Q: What is the target, and where does the binder sit on it?

A: It is a bacterial GIY-YIG domain-containing protein. The site combines strands with neighbouring helices, including a helix near the C terminus.

Q: Here is the target sequence: MDKKHFVYILKTERNTLYCGYTDDVEKRFQQHLEGKGAKYTKANKPTQIVYTKEFETKSEALKEEYRIKHKLKREQKLKLINEYQKNSRH

And here is the starting binder, a nanobody: QVQLQESGGGLVQAGGSLRLSCAASGSIDSIGTMGWYRQAPGKEREFVAAILPDGRTLYRDSVKGRFTISRDNAKNTVYLQMNSLKPEDTAVYYCAADLYTGGEVNTYWGQGTQVTVSS

Predicted starting complex, target first:
């Protein structure tokens, strides 16, 4: 059973979206809450994780993180989040 | 309109237990992460626990092993079972939910419920 790899999106108090990579969502979220996660979330206080996606390899996760960070506009990120929320709870 | 209804707070002796509930209602496209924050007097609001849509749970280190977050999807309700309560757990507990409505994901907050743990 291999180590899990995640792309996540968190929301900030200013309702902005931050995308990152981790192999441990809980630990990474706590790092963000403590101001130890990223420069962006140190300046923009995080509130919650609103999206996760699991990958079999780190390479796949990093490719998706790059795509979400750099290729998607806000509306497209919101569509990802809405689909994640609908599919995950069904 | 979207509403969060919290319940379950109160006064309890150290070592005791409480169960908090928070139900989301209204015109909601999808329900995202639901969770709990708390605020003690003179302190900043701090994260306690969350449950993601995929069922993953996240906890503040200081409550891990003592608190359990769970949900009932049929009722759009999240629960926080708080065991082995300590005086330092005394705070107003706020439910928070990320709800997709009107083409946006917004965080909605409950009014808060007081939890007081006496020694």
């Amino acid at each position: 059973m291999d180590k899990k790899h995640f792309v996540y999106i968190l929301k900030t108090e200013r309702n902005t979206l931050y995308c990152g990579y981790t192999d441990d969502v809980e630990k990474r979220f706590q790092q963000h809450l403590e101001g130890k996660g990223a420069k962006y979330t140190k300046a923009n206080k995080p509130t919650q994780i609103v999206y996760t996606k699991e990958f079999e390899t780190k390479s796949e996760a990093l490719k998706e993180e790059y795509r979400i960070k750099h290729k998607l506009k806000r509306e497209q990120k919101l569509k990802l989040i809405n689909e994640y929320q609908k599919n995950s709870r069904h | 309109q979207v509403q969060l209804q919290e319940s379950g707070g109160g006064l309890v002796q150290a070592g005791g237990s409480l169960r908090l509930s928070c139900a989301a209602s209204g015109s909601i496209d999808s329900i995202g992460t639901m969770g709990w924050y708390r605020q003690a007097p003179g302190k900043e609001r701090e994260f306690v626990a969350a449950i993601l849509p995929d069922g993953r749970t996240l906890y503040r280190d200081s409550v891990k092993g003592r608190f359990t977050i769970s949900r009932d999807n049929a009722k759009n309700t999240v629960y926080l079972q708080m065991n082995s309560l300590k005086p330092e757990d005394t705070a107003v507990y706020y439910c928070a939910a990320d709800l997709y409505t009107g083409g946006e994901v917004n965080t909605y907050w409950g009014q808060g419920t007081q939890v007081t743990v006496s020694s």

How should I read the comparisons?

A: The structures are predicted, and every binding outcome is computed from them rather than measured. Each mutant is compared with the parent, meaning the best design so far. Numbering runs sequentially along each chain and follows no antibody scheme.

Q: Binder Tyr100, in CDR3, rests against target Leu78 and Asn82. Would Y100F be worth keeping?

A: Not especially; predicted binding barely changes, and the parent stays. Phenylalanine reaches the same residues, suggesting that the hydroxyl adds little here.

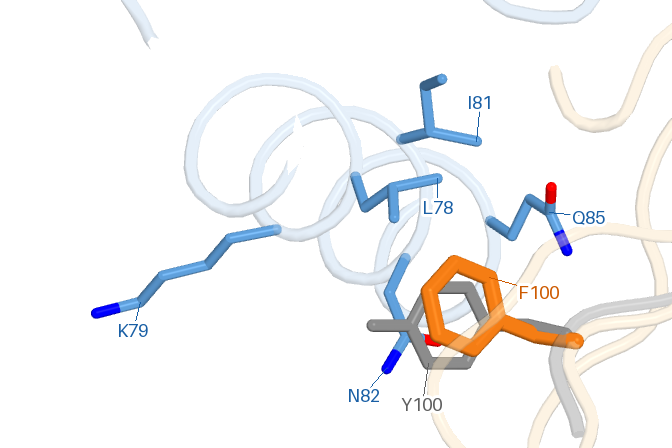
Y100F, with the old side chain gray, the new one orange, and target residues including Leu78 and Asn82 blue. Dashes in these pictures mark polar contacts in a single prediction; the text follows the consensus of the predictions, so the two can differ.

Q: In CDR2, Leu58 lies against target Val25, Glu26 and Phe29. Does L58I weaken or strengthen the association?

A: It weakens it in the prediction. Isoleucine keeps target Glu26 and Phe29 but loses Val25. Although similarly hydrophobic, it branches closer to the backbone, which probably fits this patch less well.

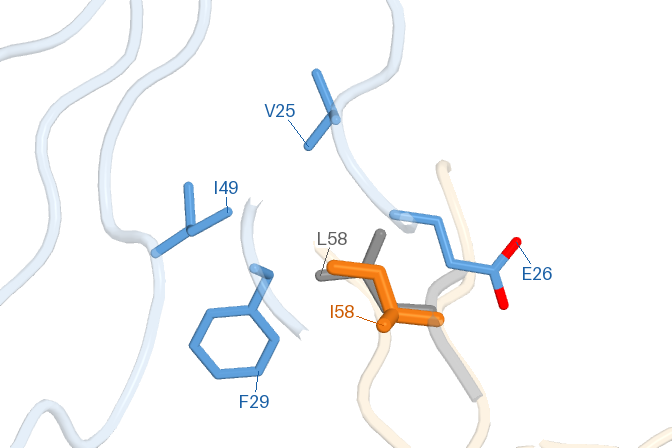
L58I beside target Val25, Glu26, Phe29 and Ile49.

Q: Thr33 in CDR1 touches target Gln48 and hydrogen-bonds to the Ile49 backbone. How is binding affected by T33Q?

A: Negatively, as modelled. Glutamine preserves both interactions, while contacts elsewhere are both gained and lost, so the cause is unclear.

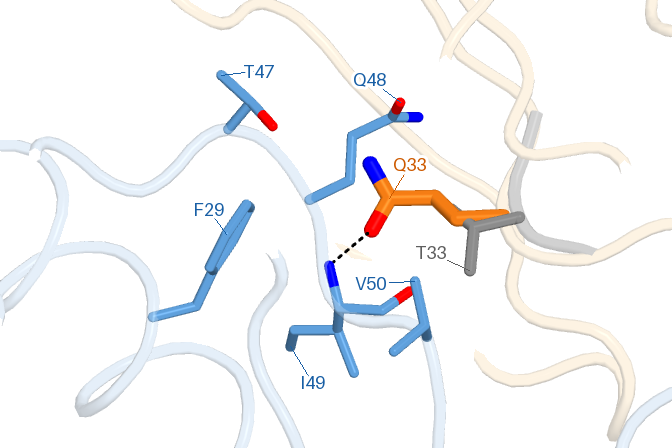
T33Q with target Thr47, Gln48, Ile49 and Val50.

Q: Binder Asp29 grazes target Asn82 and Lys86, binder Leu58 covers the target's Val25 patch, and CDR3's Ala96 grazes target Gln48. Would D29T, L58F and A96D together be worth adopting?

A: No, predicted binding declines sharply. No reliable binding arrangement emerges, and the blame cannot be assigned to any one substitution.

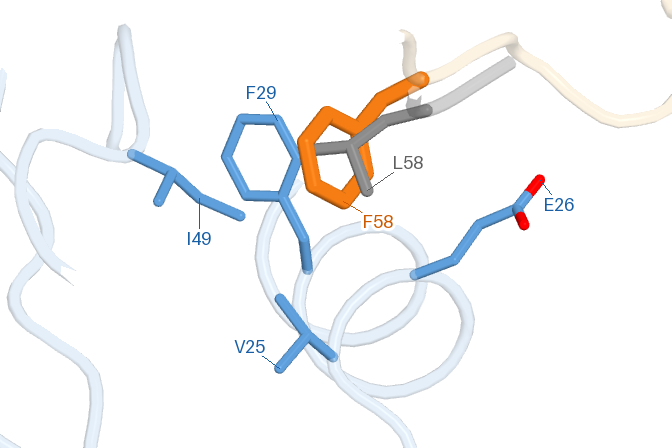
L58F among target Val25, Glu26, Phe29 and Ile49.

Q: Another mutant combines D29W, at that lightly engaged CDR1 position, with L52N and A97Y. CDR2's Leu52 contacts target Ile49, while CDR3's Ala97 hardly reaches target Gln48. Is the association stronger or weaker?

A: It is predicted to be much weaker. Neither new aromatic finds a steady partner, and Asn52 only brushes target Ile49 and Tyr84. The binder shifts, and its Ser30 loses hydrogen bonds to target Asn82 and Gln85. Reduced hydrophobic contact at position 52 may contribute, but the effects are not separated.

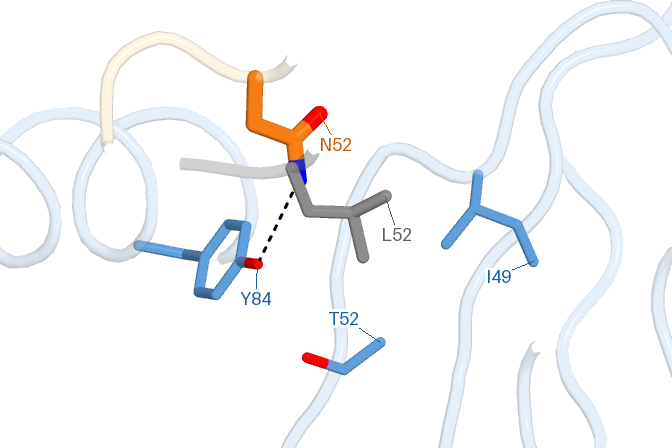
L52N near target Ile49, Thr52 and Tyr84.

Q: Thr107 in CDR3 hydrogen-bonds to target Lys11. What does T107Y do to binding?

A: It lowers predicted binding. Tyrosine gives up that bond to lie against target Thr47 and Gln48. The hydrogen bond from binder Asp98 to target Gln48 also disappears, as does the salt bridge from binder Glu44 to target Lys45. A small polar side chain seems better suited.

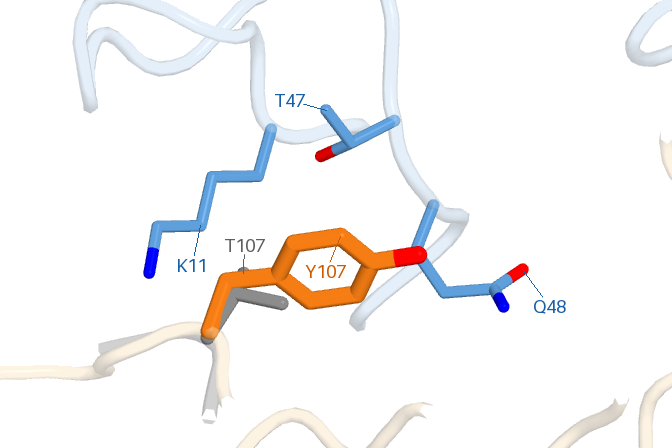
T107Y with target Lys11, Thr47 and Gln48.

Q: The backbone of CDR2's Tyr59 hydrogen-bonds to target Glu26. Is Y59M worth keeping?

A: Not especially; computed binding is about the same, so tyrosine stays. Methionine makes the same bond, and the tolerance probably reflects an interaction that needs only the backbone.

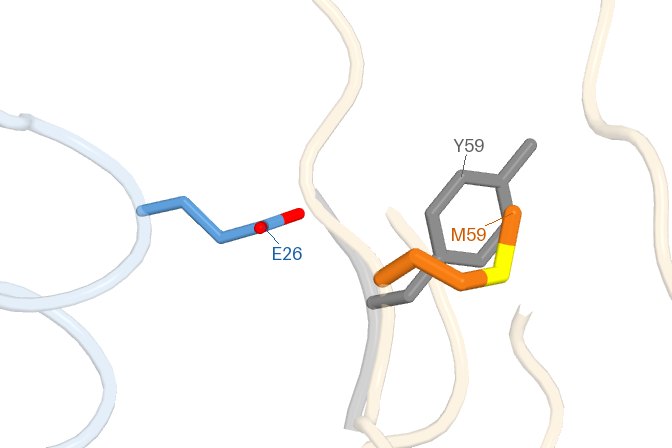
Y59M next to target Glu26.

Q: Its neighbour Thr57 scarcely meets target Glu26. Does T57K weaken or strengthen the association?

A: It does neither in the prediction, and is not carried forward. Lysine also stays at the fringe of target Glu26 and forms no salt bridge with it. An opposite charge nearby is apparently not enough.

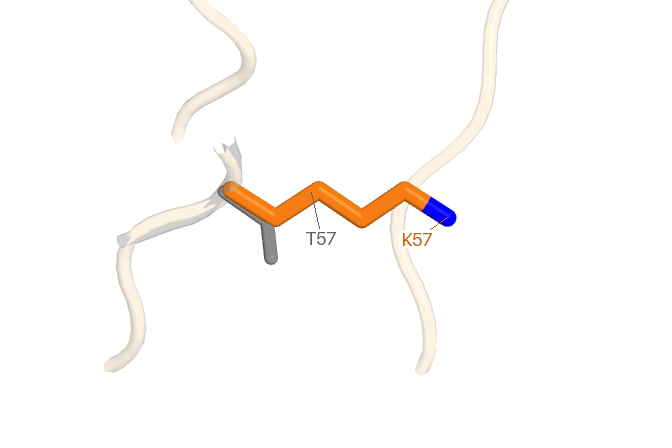
T57K, with no target residue close enough to be drawn.

Q: CDR1's Met34 skims target Gln48, binder Leu58 sits on the target's Val25 patch, and CDR3's Glu104 forms a salt bridge with target Arg74. How do M34G, L58P and E104M together affect binding?

A: Very negatively, by the prediction, which cannot place the binder with confidence. Glycine may loosen the fold, proline restricts the backbone, and methionine removes a charge, but their individual costs are unknown.

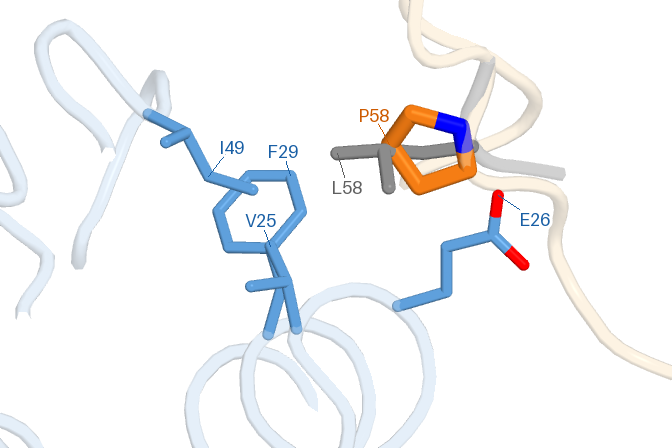
L58P with target Val25, Glu26, Phe29 and Ile49.

Q: Ser30 in CDR1 hydrogen-bonds to target Asn82 and Gln85, and lies against Gln85 and Lys86. Would S30R be worth adopting?

A: Yes, predicted binding improves, and this mutant becomes the parent. Arginine keeps the bond to target Asn82 and the contact with Gln85 and Lys86, though it no longer hydrogen-bonds to Gln85. Elsewhere, binder Leu58 gains contact with target Ile49, and binder Lys64 settles against target Glu26. The benefit may come from a better overall fit, since the local contacts do not explain it.

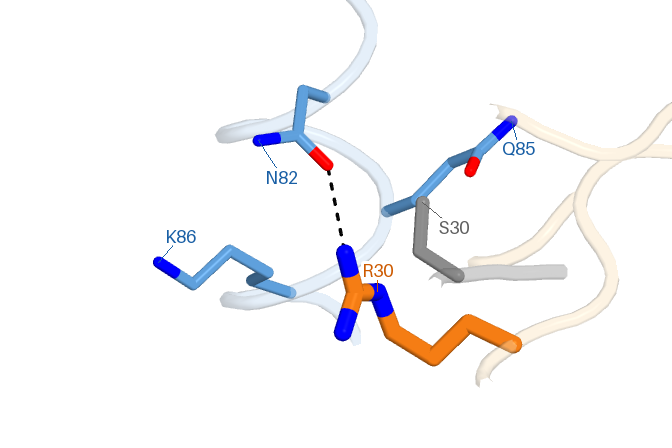
S30R alongside target Asn82, Gln85 and Lys86.

Q: In this parent, CDR1's Gly32 just brushes target Gln85. Does G32E strengthen or weaken the association?

A: It greatly weakens the modelled association, leaving no dependable placement. There may be little room for a side chain here, or the loop may need glycine's backbone freedom.

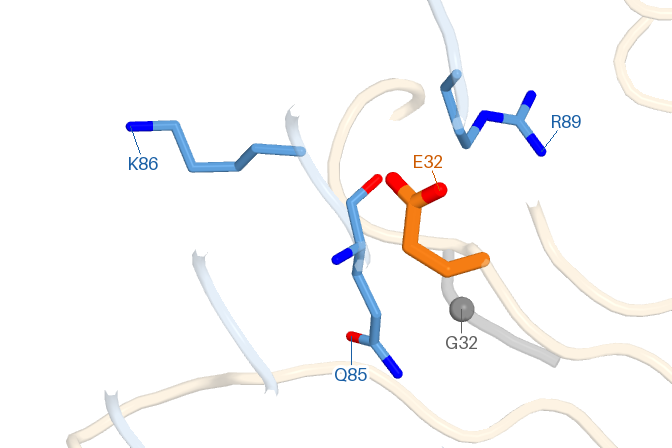
G32E near target Gln85, Lys86 and Arg89.

Q: Binder Thr57 grazes target Glu26, binder Tyr59 bonds to it through the backbone, and binder Glu104 pairs with target Arg74. How does binding respond to T57Y, Y59H and E104W together?

A: Predicted binding falls steeply, with no trustworthy arrangement of the complex. Losing the salt bridge is a plausible cause, though this mutant cannot separate it from the CDR2 changes.

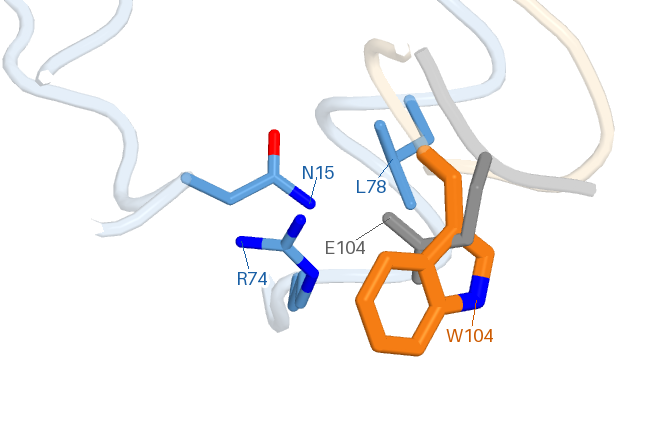
E104W, with the mutant laid onto the parent's pose, near target Asn15, Arg74 and Leu78.

Q: Binder Gly32 sits by target Gln85, binder Thr33 holds target Gln48 and Ile49, and CDR3's Val105 touches target Lys11 and Leu78. Is the combination G32N, T33Y and V105E worth keeping?

A: No, binding is expected to be far poorer, and the binder's position becomes uncertain. Crowding in CDR1 or a charge beside target Leu78 could be responsible, but neither is isolated.

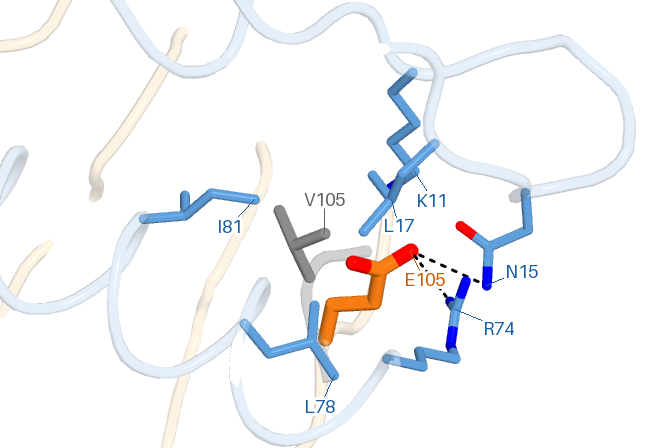
V105E among target Lys11, Leu17, Leu78 and Ile81.

Q: Binder Leu58 now contacts target Val25, Glu26 and Ile49. Does L58E weaken or strengthen the association?

A: It weakens it severely in the prediction, and no convincing complex forms. Glutamate would bring a negative charge against hydrophobic residues and the target's acidic Glu26. Taken with L58I, this suggests that both leucine's nonpolar character and its shape matter.

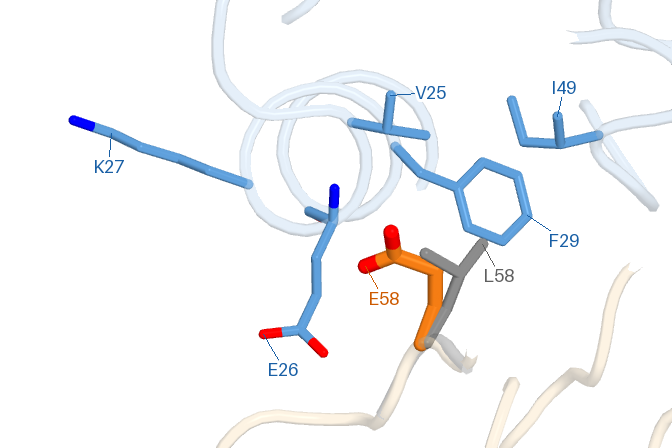
L58E, with the mutant laid onto the parent's pose, beside target Val25, Glu26, Phe29 and Ile49.

Q: In this parent, Leu52 only lightly meets target Ile49, Thr52 and Tyr84. How is binding affected by L52Q?

A: Negatively, as computed. Glutamine hydrogen-bonds to target Gln85 and the Ile49 backbone, and leans on Tyr84. However, the binder shifts: its Thr33 loses the bond to target Ile49, and its Glu44 loses the salt bridge to target Lys45. The new bonds seem not to repay those displaced.

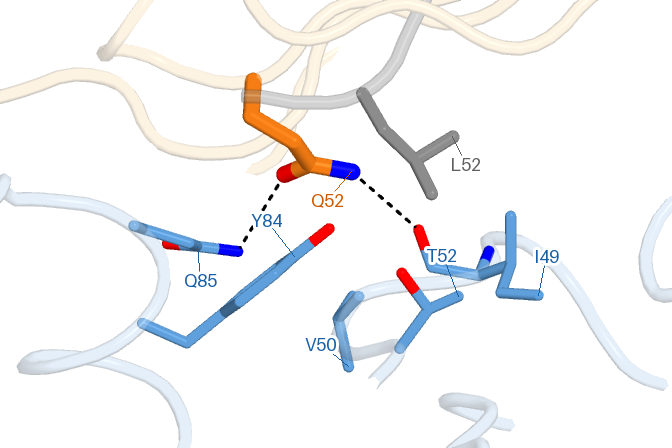
L52Q with target Ile49, Tyr84 and Gln85.

Q: Pro53 in CDR2 rests on target Tyr84. Would P53N be worth adopting?

A: No, predicted binding declines. Asparagine touches target Tyr84, Gln85 and Ser88, so lost contact is not the explanation. Proline's rigidity may help shape the loop.

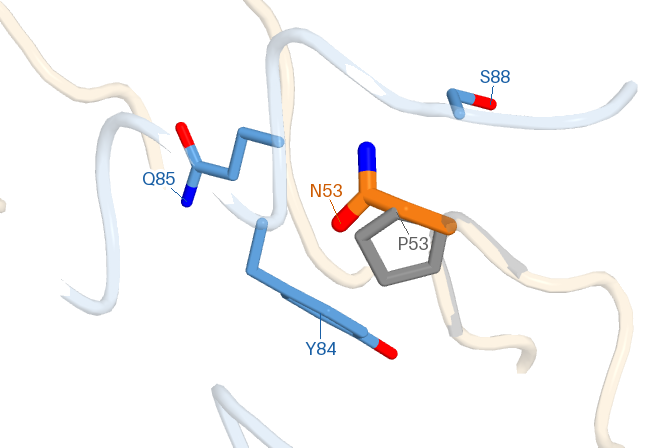
P53N beside target Tyr84, Gln85 and Ser88.

Q: Does E104W alone, replacing the salt-bridge partner of target Arg74, strengthen or weaken the association?

A: It weakens the predicted association greatly. Tryptophan lies against target Asn15, Arg74 and Leu78, but the charge pairing is gone. Distant contacts also drop out, including binder Asp54's hydrogen bond to target Thr52. Bulk appears to be a poor replacement for the charge, which fits both combined mutants that lack Glu104.

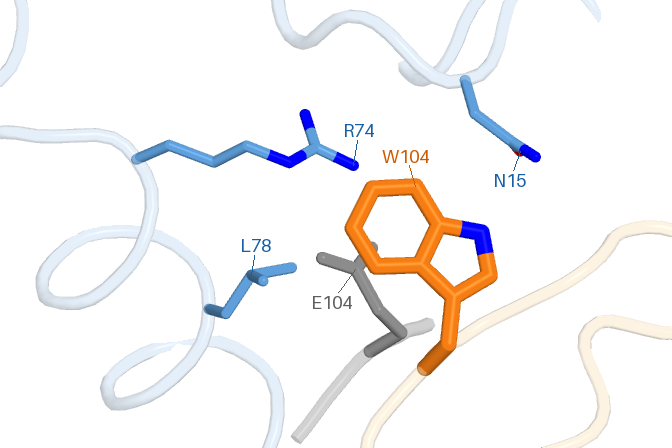
E104W with target Asn15, Arg74 and Leu78.

Q: CDR1's Ile31 has no steady partner in this parent. In CDR3, Asp98 touches target Gln48 and Val50, and binder Val105 touches target Lys11 and Leu78. Are I31L, D98A and V105L together worth keeping?

A: Yes, modelled binding improves, making this the new parent. Leu31 forms a backbone-to-backbone hydrogen bond with target Gln85 and meets Ser88 and Arg89. The backbone of binder Ala98 also bonds to target Gln85. Binder Leu105 nestles against target Lys11, Val50 and Ile81, with a backbone bond to Asn15. Closer nonpolar fit and backbone bonding probably help, but no single substitution can take the credit.

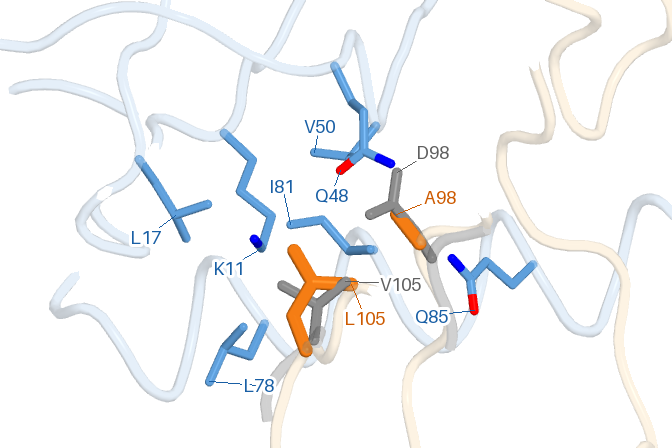
V105L and D98A amid target Lys11, Gln48, Val50, Ile81 and Gln85.

Q: With binder Leu105 against target Lys11, Val50 and Ile81, how does L105Q affect binding?

A: Very negatively, according to the prediction. Glutamine hydrogen-bonds to target Gln85 and, through its backbone, Lys11, but loses leucine's packing. Binder Leu31 also loses its bond to target Gln85. This position seems to need a hydrophobic side chain, consistent with the mutant containing V105E.

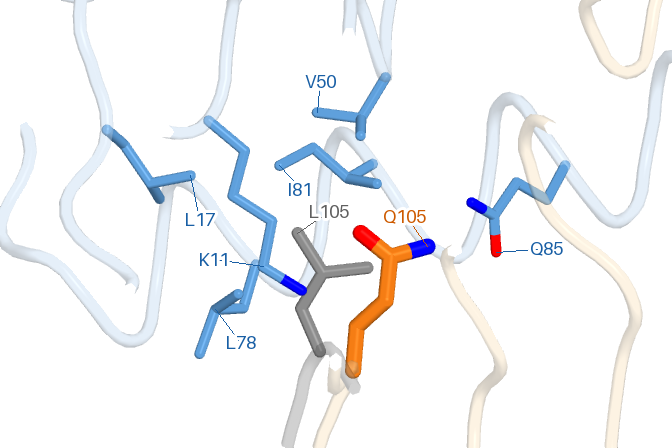
L105Q among target Lys11, Val50, Ile81 and Gln85.

Q: Which design is best overall?

A: The one carrying S30R, I31L, D98A and V105L. It is predicted to bind far better than the starting nanobody, with a confidently modelled interface.

Its sequence is: QVQLQESGGGLVQAGGSLRLSCAASGSIDRLGTMGWYRQAPGKEREFVAAILPDGRTLYRDSVKGRFTISRDNAKNTVYLQMNSLKPEDTAVYYCAAALYTGGELNTYWGQGTQVTVSS

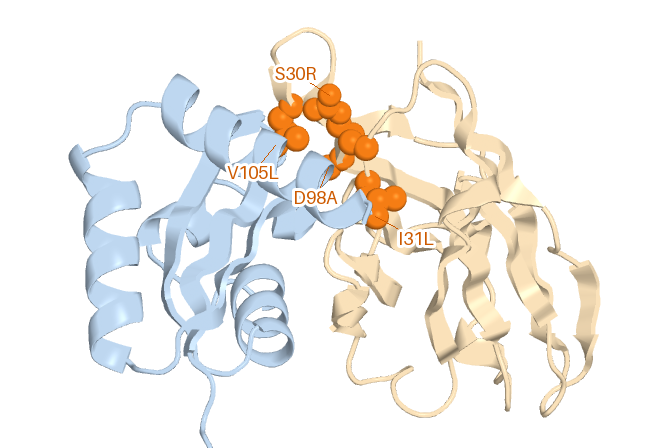
The final complex, with the target pale blue, the binder pale orange, and side chains that differ from the start as orange spheres.

Q: What does this target want from a binder?

A: The predictions favor leucine at binder position 58, against target Val25 and Ile49, and a hydrophobic side chain such as leucine at 105, against target Val50 and Ile81. They also favor glutamate at 104 facing target Arg74, and arginine at 30 along target Asn82, Gln85 and Lys86. Binder Leu31 and Ala98, favored as a set with Leu105, offer backbone bonds to target Gln85.

Around these, the preferred binder keeps glycine at 32, small polar threonines at 33 and 107, leucine at 52 and proline at 53. Its framework contributes too, with Phe47 on target Phe29 and Leu33, and salt bridges to target Lys45 and Glu26. Binder positions 57, 59 and 100 tolerate the single substitutions tried.

The predictions disfavor polar or charged replacements at the hydrophobic positions, and added bulk at 32, 33, 104 or 107. New contacts are not expected to help when they displace those that hold the binder in place.